A minibinder for a bacterial FMN-binding negative transcriptional regulator

This site on a bacterial FMN-binding negative transcriptional regulator posed a mixed chemical problem. Aromatic and aliphatic side chains lay among polar and charged ones, so a binder had to cover hydrophobic surface without leaving buried polar groups short of hydrogen bonds.

Target sequence: MYIPPPFRETQLDVLHSLIRAHSFGTLVSQVNGELIATHLPFLLDPARGEHGTLTGHMARANPHWQSFLQPELEQSMAVFLGPHAYISPSWYASPRNVPTWNYIAVHAYGIPSIVDNPQRVREILETTVRTFEAGSPNPWSTAGLPEAYIADMYQAGRQTQARTEPHHSRHPRRGRRIARAA

Starting binder, 71 residues: QIPTWIIYIHGEPTEAELRKIARAFRKFKRELQEIYKAARRARGDNNDDEETEFRFIAYDKDSKKEYDLEV

Computed backbone of the complex, before any changes:
């Protein structure tokens, strides 16, 4: 049986669209058995890497990015939680029903690296501002700020990136059980 | 393939119970439509009036029957 290539590309486009629509995600890393998590906005470049590249930034004081320098670093996971719905057992006559949630989410795996090039750091920060200001009737930008002030803003954070690896997203269609509340 | 969401239940639901479940999915479905619309635009398909077909199912584990939800 022939399976057309467009089916595979359509699934990736949906995952990328979900990431962009729910781009404030959670990054989880592990070094020496210790888990580290940070919540941050992500940018997605679908053209870099086989499945796209995620870019983010975090406060320089957050020690999470220091784990990216460790040789024992394993893959990190970015979690993007999409829409979800709660289903109440109070709607049923049968007392055997329990609370459930339906949802869609994407897990994106990759090995993060630090972005140190000042031009790239500036581009990432300006792109982030444009992306999250795009819905504002009066978008804020860095235009008109002194360059020294902008440089201080860029030094306050740490920019990171990772090419996404083959993703292990869970599509609810395959009978994925939505979590039951205790 | 039609993207499908399933809720597992016990006991055959009434039509009123099915409508309550379907109502809980309305906002969820609207957000999914926007995600799928943006994916179509990324492929160069600019038919903004087209909606993606989704299935929402309540599956009774006792009777092994599916109930389509009208969302």
């Amino acid at each position: 049986m022939y399976i057309p290539p467009p089916f595979r590309e359509t699934q990736l486009d949906v995952l990328h669209s979900l990431i962009r629509a729910h781009s404030f995600g959670t990054l989880v890393s592990q070094v020496n058995g210790e888990l580290i998590a940070t919540h941050l906005p992500f940018l997605l470049d679908p053209a870099r890497g086989e499945h796209g590249t995620l870019t983010g930034h975090m406060a320089r004081a957050n020690p999470h990015w220091q784990s990216f320098l460790q040789p024992e670093l394993e893959q990190s996971m970015a979690v993007f939680l999409g829409p979800h719905a709660y289903i109440s057992p109070s709607w049923y006559a049968s007392p055997r029903n329990v609370p459930t949630w339906n949802y869609i989410a994407v897990h994106a795996y990759g090995i993060p690296s630090i972005v140190d090039n000042p031009q790239r750091v500036r581009e990432i920060l300006e792109t982030t501002v444009r992306t999250f200001e795009a819905g504002s009737p009066n978008p804020w930008s860095t235009a008109g700020l002194p360059e020294a002030y902008i440089a201080d803003m860029y030094q306050a954070g740490r920019q990171t990136q990772a090419r996404t690896e083959p993703h292990h997203s869970r599509h609810p269609r395959r009978g994925r059980r939505i979590a039951r509340a205790a | 393939q039609i993207p499908t969401w399933i809720i597992y239940i016990h006991g055959e639901p009434t039509e009123a119970e099915l409508r309550k479940i379907a109502r809980a999915f309305r906002k969820f479905k609207r957000e999914l439509q926007e995600i799928y619309k943006a994916a179509r635009r990324a492929r160069g398909d600019n038919n903004d009036d087209e909606e993606t077909e989704f299935r929402f199912i309540a599956y009774d584990k006792d009777s092994k029957k599916e109930y389509d939800l009208e969302v």

All structures and binding effects were computed rather than measured. Each step was compared with the reference, the best design up to that point. In the starting model, the binder's first strand lay against target I87, Y92 and I104, while its first helix ran from target W91 past P83 to D13.

The first step was Y8S, at a position in the binder's first strand with no consistent target contact. The predicted effect was that binding became neither stronger nor weaker, so tyrosine was kept. Serine found no partner either, suggesting that the ring contributed little in this pose.

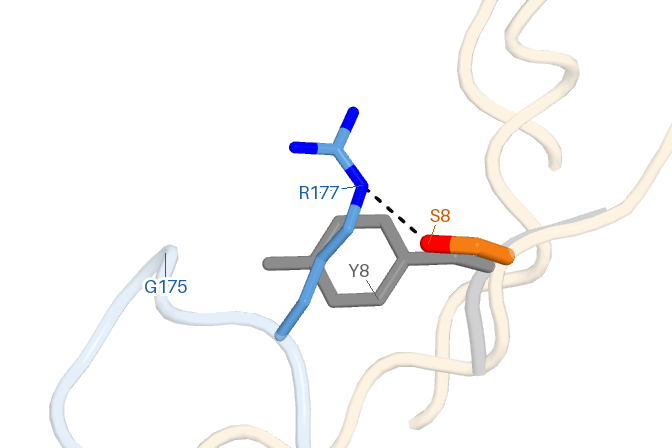
Binder mutation Y8S near target G175 and R177, with the old side chain gray, the new one orange and target residues blue. Here and below, any dashes link polar atoms that lie close in one sampled model; only those that persist from model to model count as bonds in the text.

Next came D62P, at a binder loop aspartate that formed a salt bridge with target R96. The predicted outcome was no real change, and aspartate stayed. Proline lost the contact, so the bridge was apparently worth little, as is common when water competes for the charges.

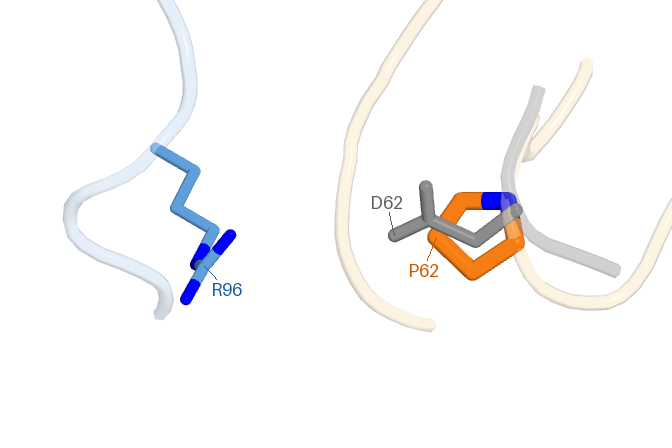
Binder mutation D62P with target R96.

K20L replaced a lysine in the binder's first helix that rested against target W91. The variant's modelled hold on the target was about the same, and it was not kept. Leucine met the same ring, probably offering what the lysine's methylenes already had.

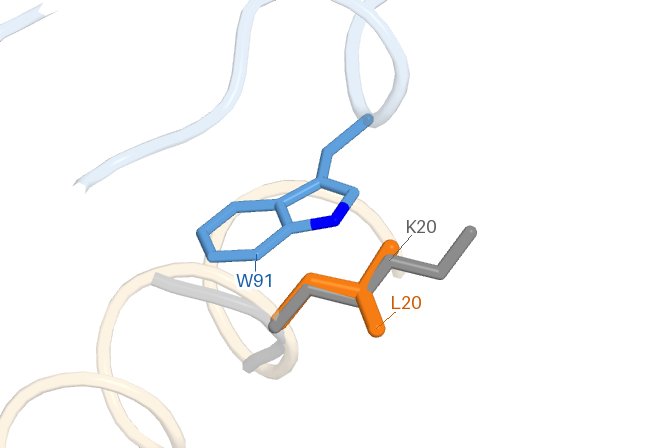
Binder mutation K20L with target W91.

Further along that helix, F28R replaced a ring lying against target P83, H84, A85 and Y103. Binding was expected to stay much as it was, so phenylalanine remained. Arginine kept only P83 and H84, and some neighboring helix packing disappeared, but new contacts from binder Y8 and Y59 to the target's N-terminal loop may have compensated.

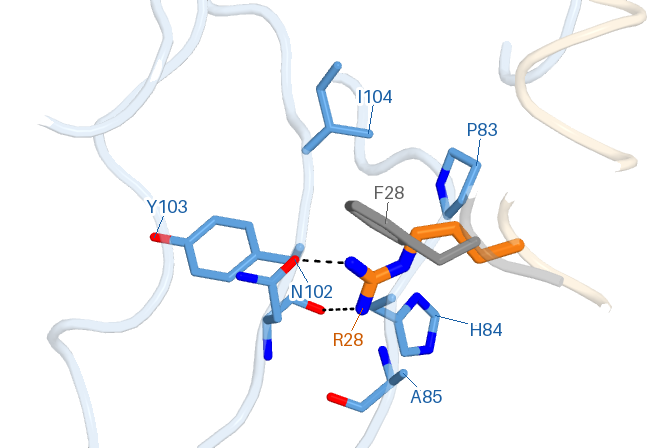
Binder mutation F28R with target P83, H84, A85 and Y103.

The binder's first residue, which had no regular partner, was then changed by Q1G. The computed result was essentially no change, and the reference stood. Glycine only grazed target F7, presumably too lightly to matter.

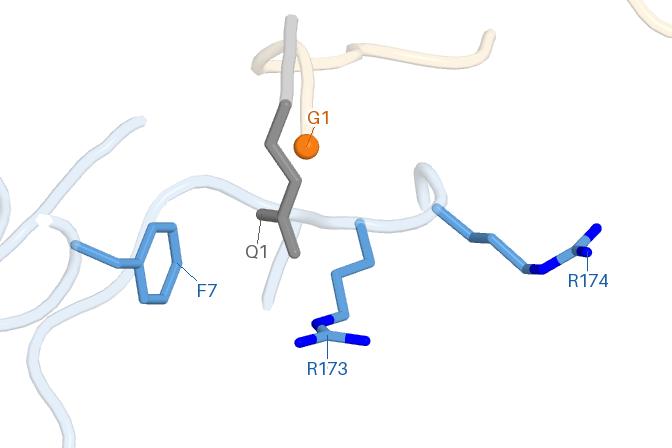
Binder mutation Q1G with target F7, R173 and R174.

One step combined Y8L, A24G and I35T. Binder Y8 had no consistent contact, A24 sat against target W91, and I35 touched target S17, L18 and P83, with a backbone hydrogen bond to S17. This variant's predicted hold was weaker, and it was dropped. It could not be placed reliably, so no contacts explained the result. Glycine and threonine both tend to destabilize helices, but no single mutation could be blamed.

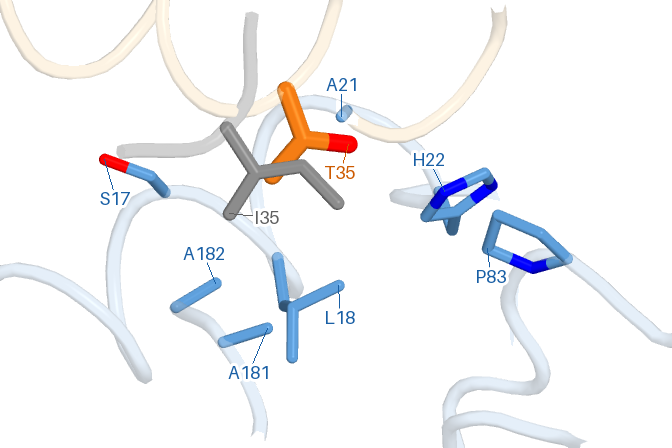
Binder mutation I35T with target S17, L18, A21, H22 and P83.

R43A shortened a binder helix arginine that leaned on target D13. The expected effect on binding was negligible, and arginine was retained. Alanine scarcely reached D13, suggesting that this contact was dispensable.

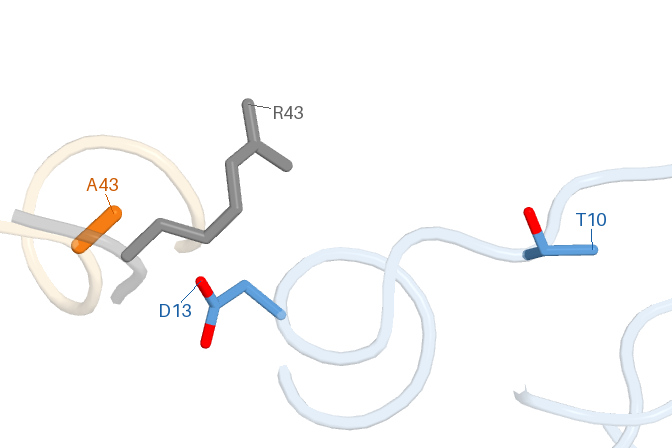
Binder mutation R43A with target T10 and D13.

Back in the first strand, I7N replaced an isoleucine in contact with target I87. The predicted outcome was an improvement, and this became the reference. Asparagine hydrogen-bonded to target N102, which binder F28 now touched as well. Giving that amide a partner plausibly outweighed the lost hydrophobic contact in this background.

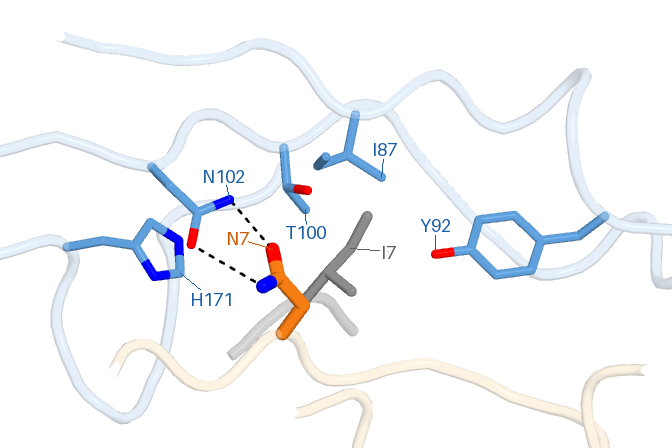
Binder mutation I7N with target I87, Y92, T100 and N102.

F25K and A58H came together. Binder F25, in the helix, had covered target A85, I87 and N102, while A58, in the second strand, had no lasting contact. The modelled hold was stronger, and both were carried forward. Lysine stayed against I87 and hydrogen-bonded to N102, histidine packed against target Y92 and hydrogen-bonded to it, and binder I21 gained target W91. Both new side chains paired packing with polar bonding, so either could have been responsible.

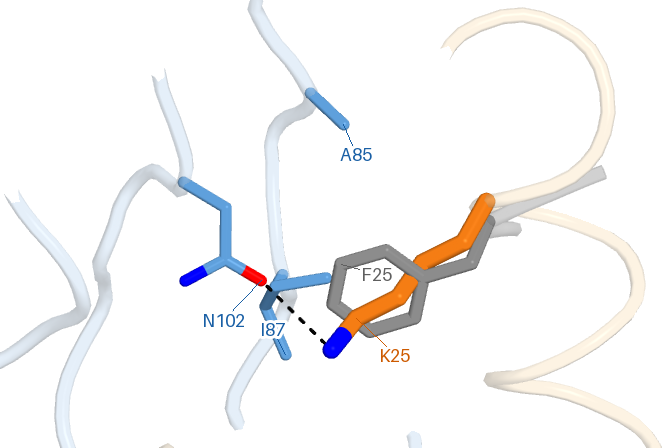
Binder mutation F25K with target A85, I87 and N102.

The next step paired Y8P with I21V. In the current reference, binder Y8 touched target R173, and I21 lay against target W91 and Y92. Binding was predicted to become far weaker, and the pair was set aside. With no trustworthy pose, the cause remained unclear.

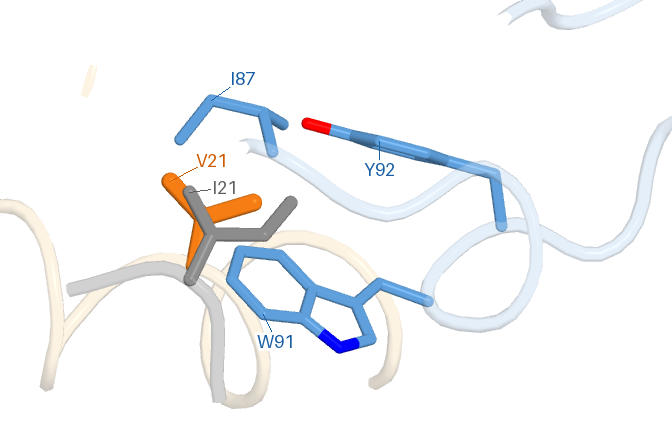
Binder mutation I21V with target I87, W91 and Y92.

L32A trimmed a binder helix leucine that rested on target I104. The computed outcome was a steep decline, so leucine stayed. The variant had no dependable pose, but as a lone mutation it suggested that the leucine's bulk was needed, either to cover I104 or to support the binder's own fold.

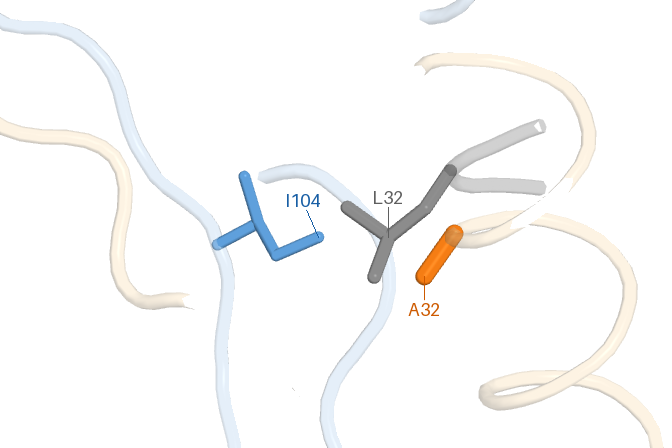
Binder mutation L32A with target I104.

Y8P and I21V were then tried together with N7V. Binder Y8 still touched target R173 and I21 touched W91 and Y92, while N7 by now only brushed target I87, T100, N102 and P172. This variant's predicted hold was stronger, and it became the reference. V7 packed against I87, P8 against T100 and V21 against W91. Binder I6 gained a backbone hydrogen bond to target N102, K25 added packing there and I9 reached target N97, although H10 lost its backbone bond to target S94.

Only N7V separated this variant from the earlier pair, so valine made the difference in that setting. Asparagine had probably been useful while it bonded to N102. Once K25 took that role, a hydrophobic residue facing I87 may have served better.

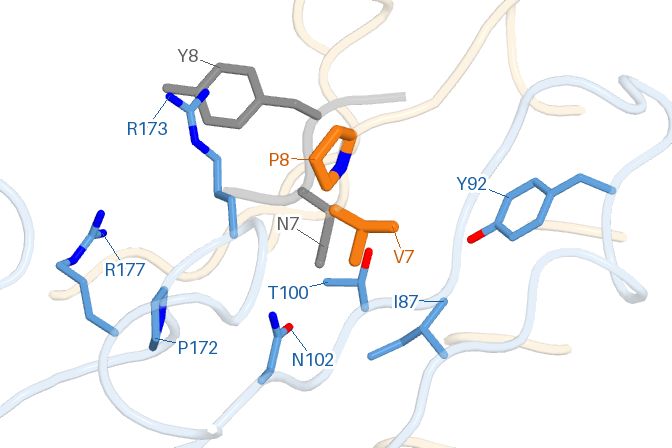
Binder mutations N7V and Y8P with target I87, T100, N102 and R173.

Another step combined T4Q, V7T and Y36A. Binder T4 had only skimmed target R170, V7 lay against I87, and Y36 against V14. The predicted effect was much weaker binding, and the reference was unchanged. No reliable pose emerged. A hydroxyl beside I87 or the loss of the tyrosine ring could have hurt, but the three effects could not be separated.

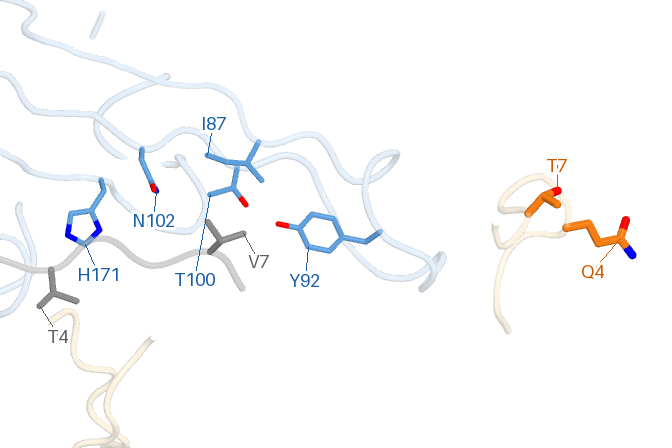
Binder mutations V7T and T4Q laid onto the earlier design's pose, with target I87, Y92, T100, N102 and H171.

E17R reversed the charge of a binder helix glutamate that touched target Y92 and hydrogen-bonded to the backbone of A93. The predicted outcome was a large decline, and glutamate was kept. Arginine lay against target W91, Y92 and A93 without making that bond, and binder P8, I9 and K25 lost packing on T100, N97 and N102, respectively. The carboxylate probably anchored this region by accepting a backbone hydrogen bond, which arginine's side chain cannot do.

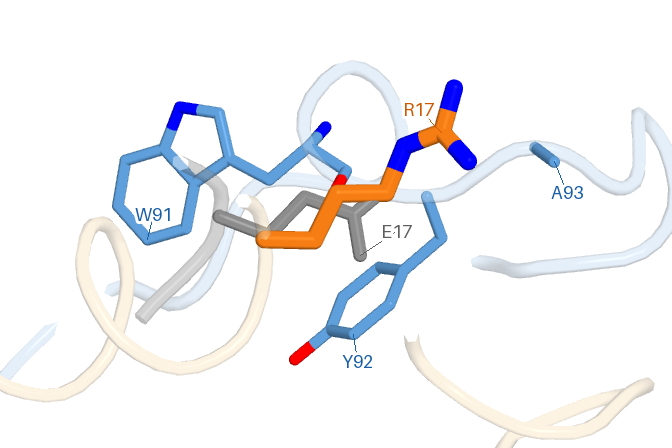
Binder mutation E17R with target W91, Y92 and A93.

K61L replaced a binder loop lysine in marginal contact with target R174. The modelled hold was stronger, and the mutation was adopted. Leucine settled against target M1, while binder I6 and Y59 gained target P4, and Y36 gained E9. A hydrophobic partner may have helped seat the target's N-terminal loop, and removing a positive charge near R174 may also have contributed.

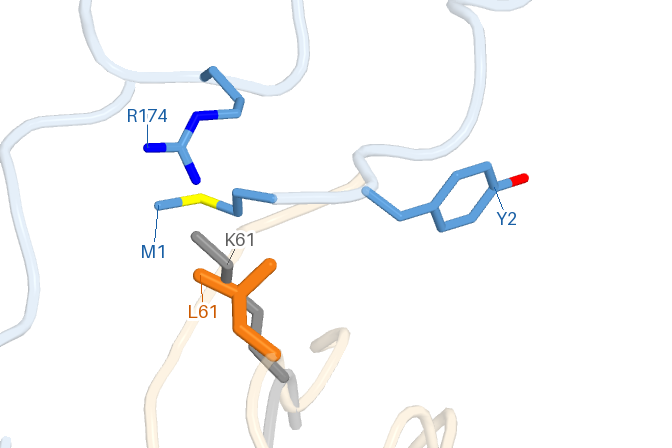
Binder mutation K61L with target M1, Y2 and R174.

That design was the best overall, with predicted binding far better than at the start. Its net mutations were I7V, Y8P, I21V, F25K, A58H and K61L.

Final binder: QIPTWIVPIHGEPTEAELRKVARAKRKFKRELQEIYKAARRARGDNNDDEETEFRFIHYDLDSKKEYDLEV

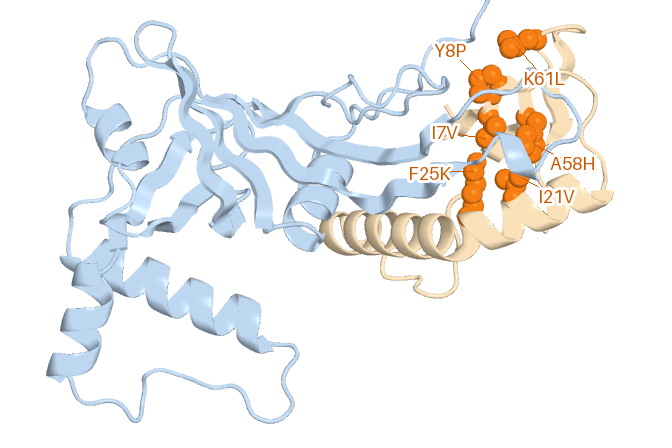
The final complex, with the target pale blue, the binder pale orange and side chains that differ from the start as orange spheres.

Taken together, the predictions favored a binder that covered the target's hydrophobic residues while hydrogen-bonding to target N102. That meant valine at binder position 7 against I87, a bulky aliphatic residue at 32 against I104, and bonds to N102 from K25 and the backbone of I6. They also favored a hydrogen-bond acceptor at 17 for the backbone of target A93, and a hydrophobic residue at 61 for target M1. Binder P8, V21 and H58 met target T100, W91 and Y92, though none was tested alone, and W5, F28 and I35 supplied further packing.

Binder positions 1, 20, 28, 43 and 62 tolerated the substitutions tried in the starting design. The predictions disfavored arginine at 17, alanine at 32, and the P8 and V21 pair while position 7 remained asparagine, so positions 7, 8 and 21 were best chosen together.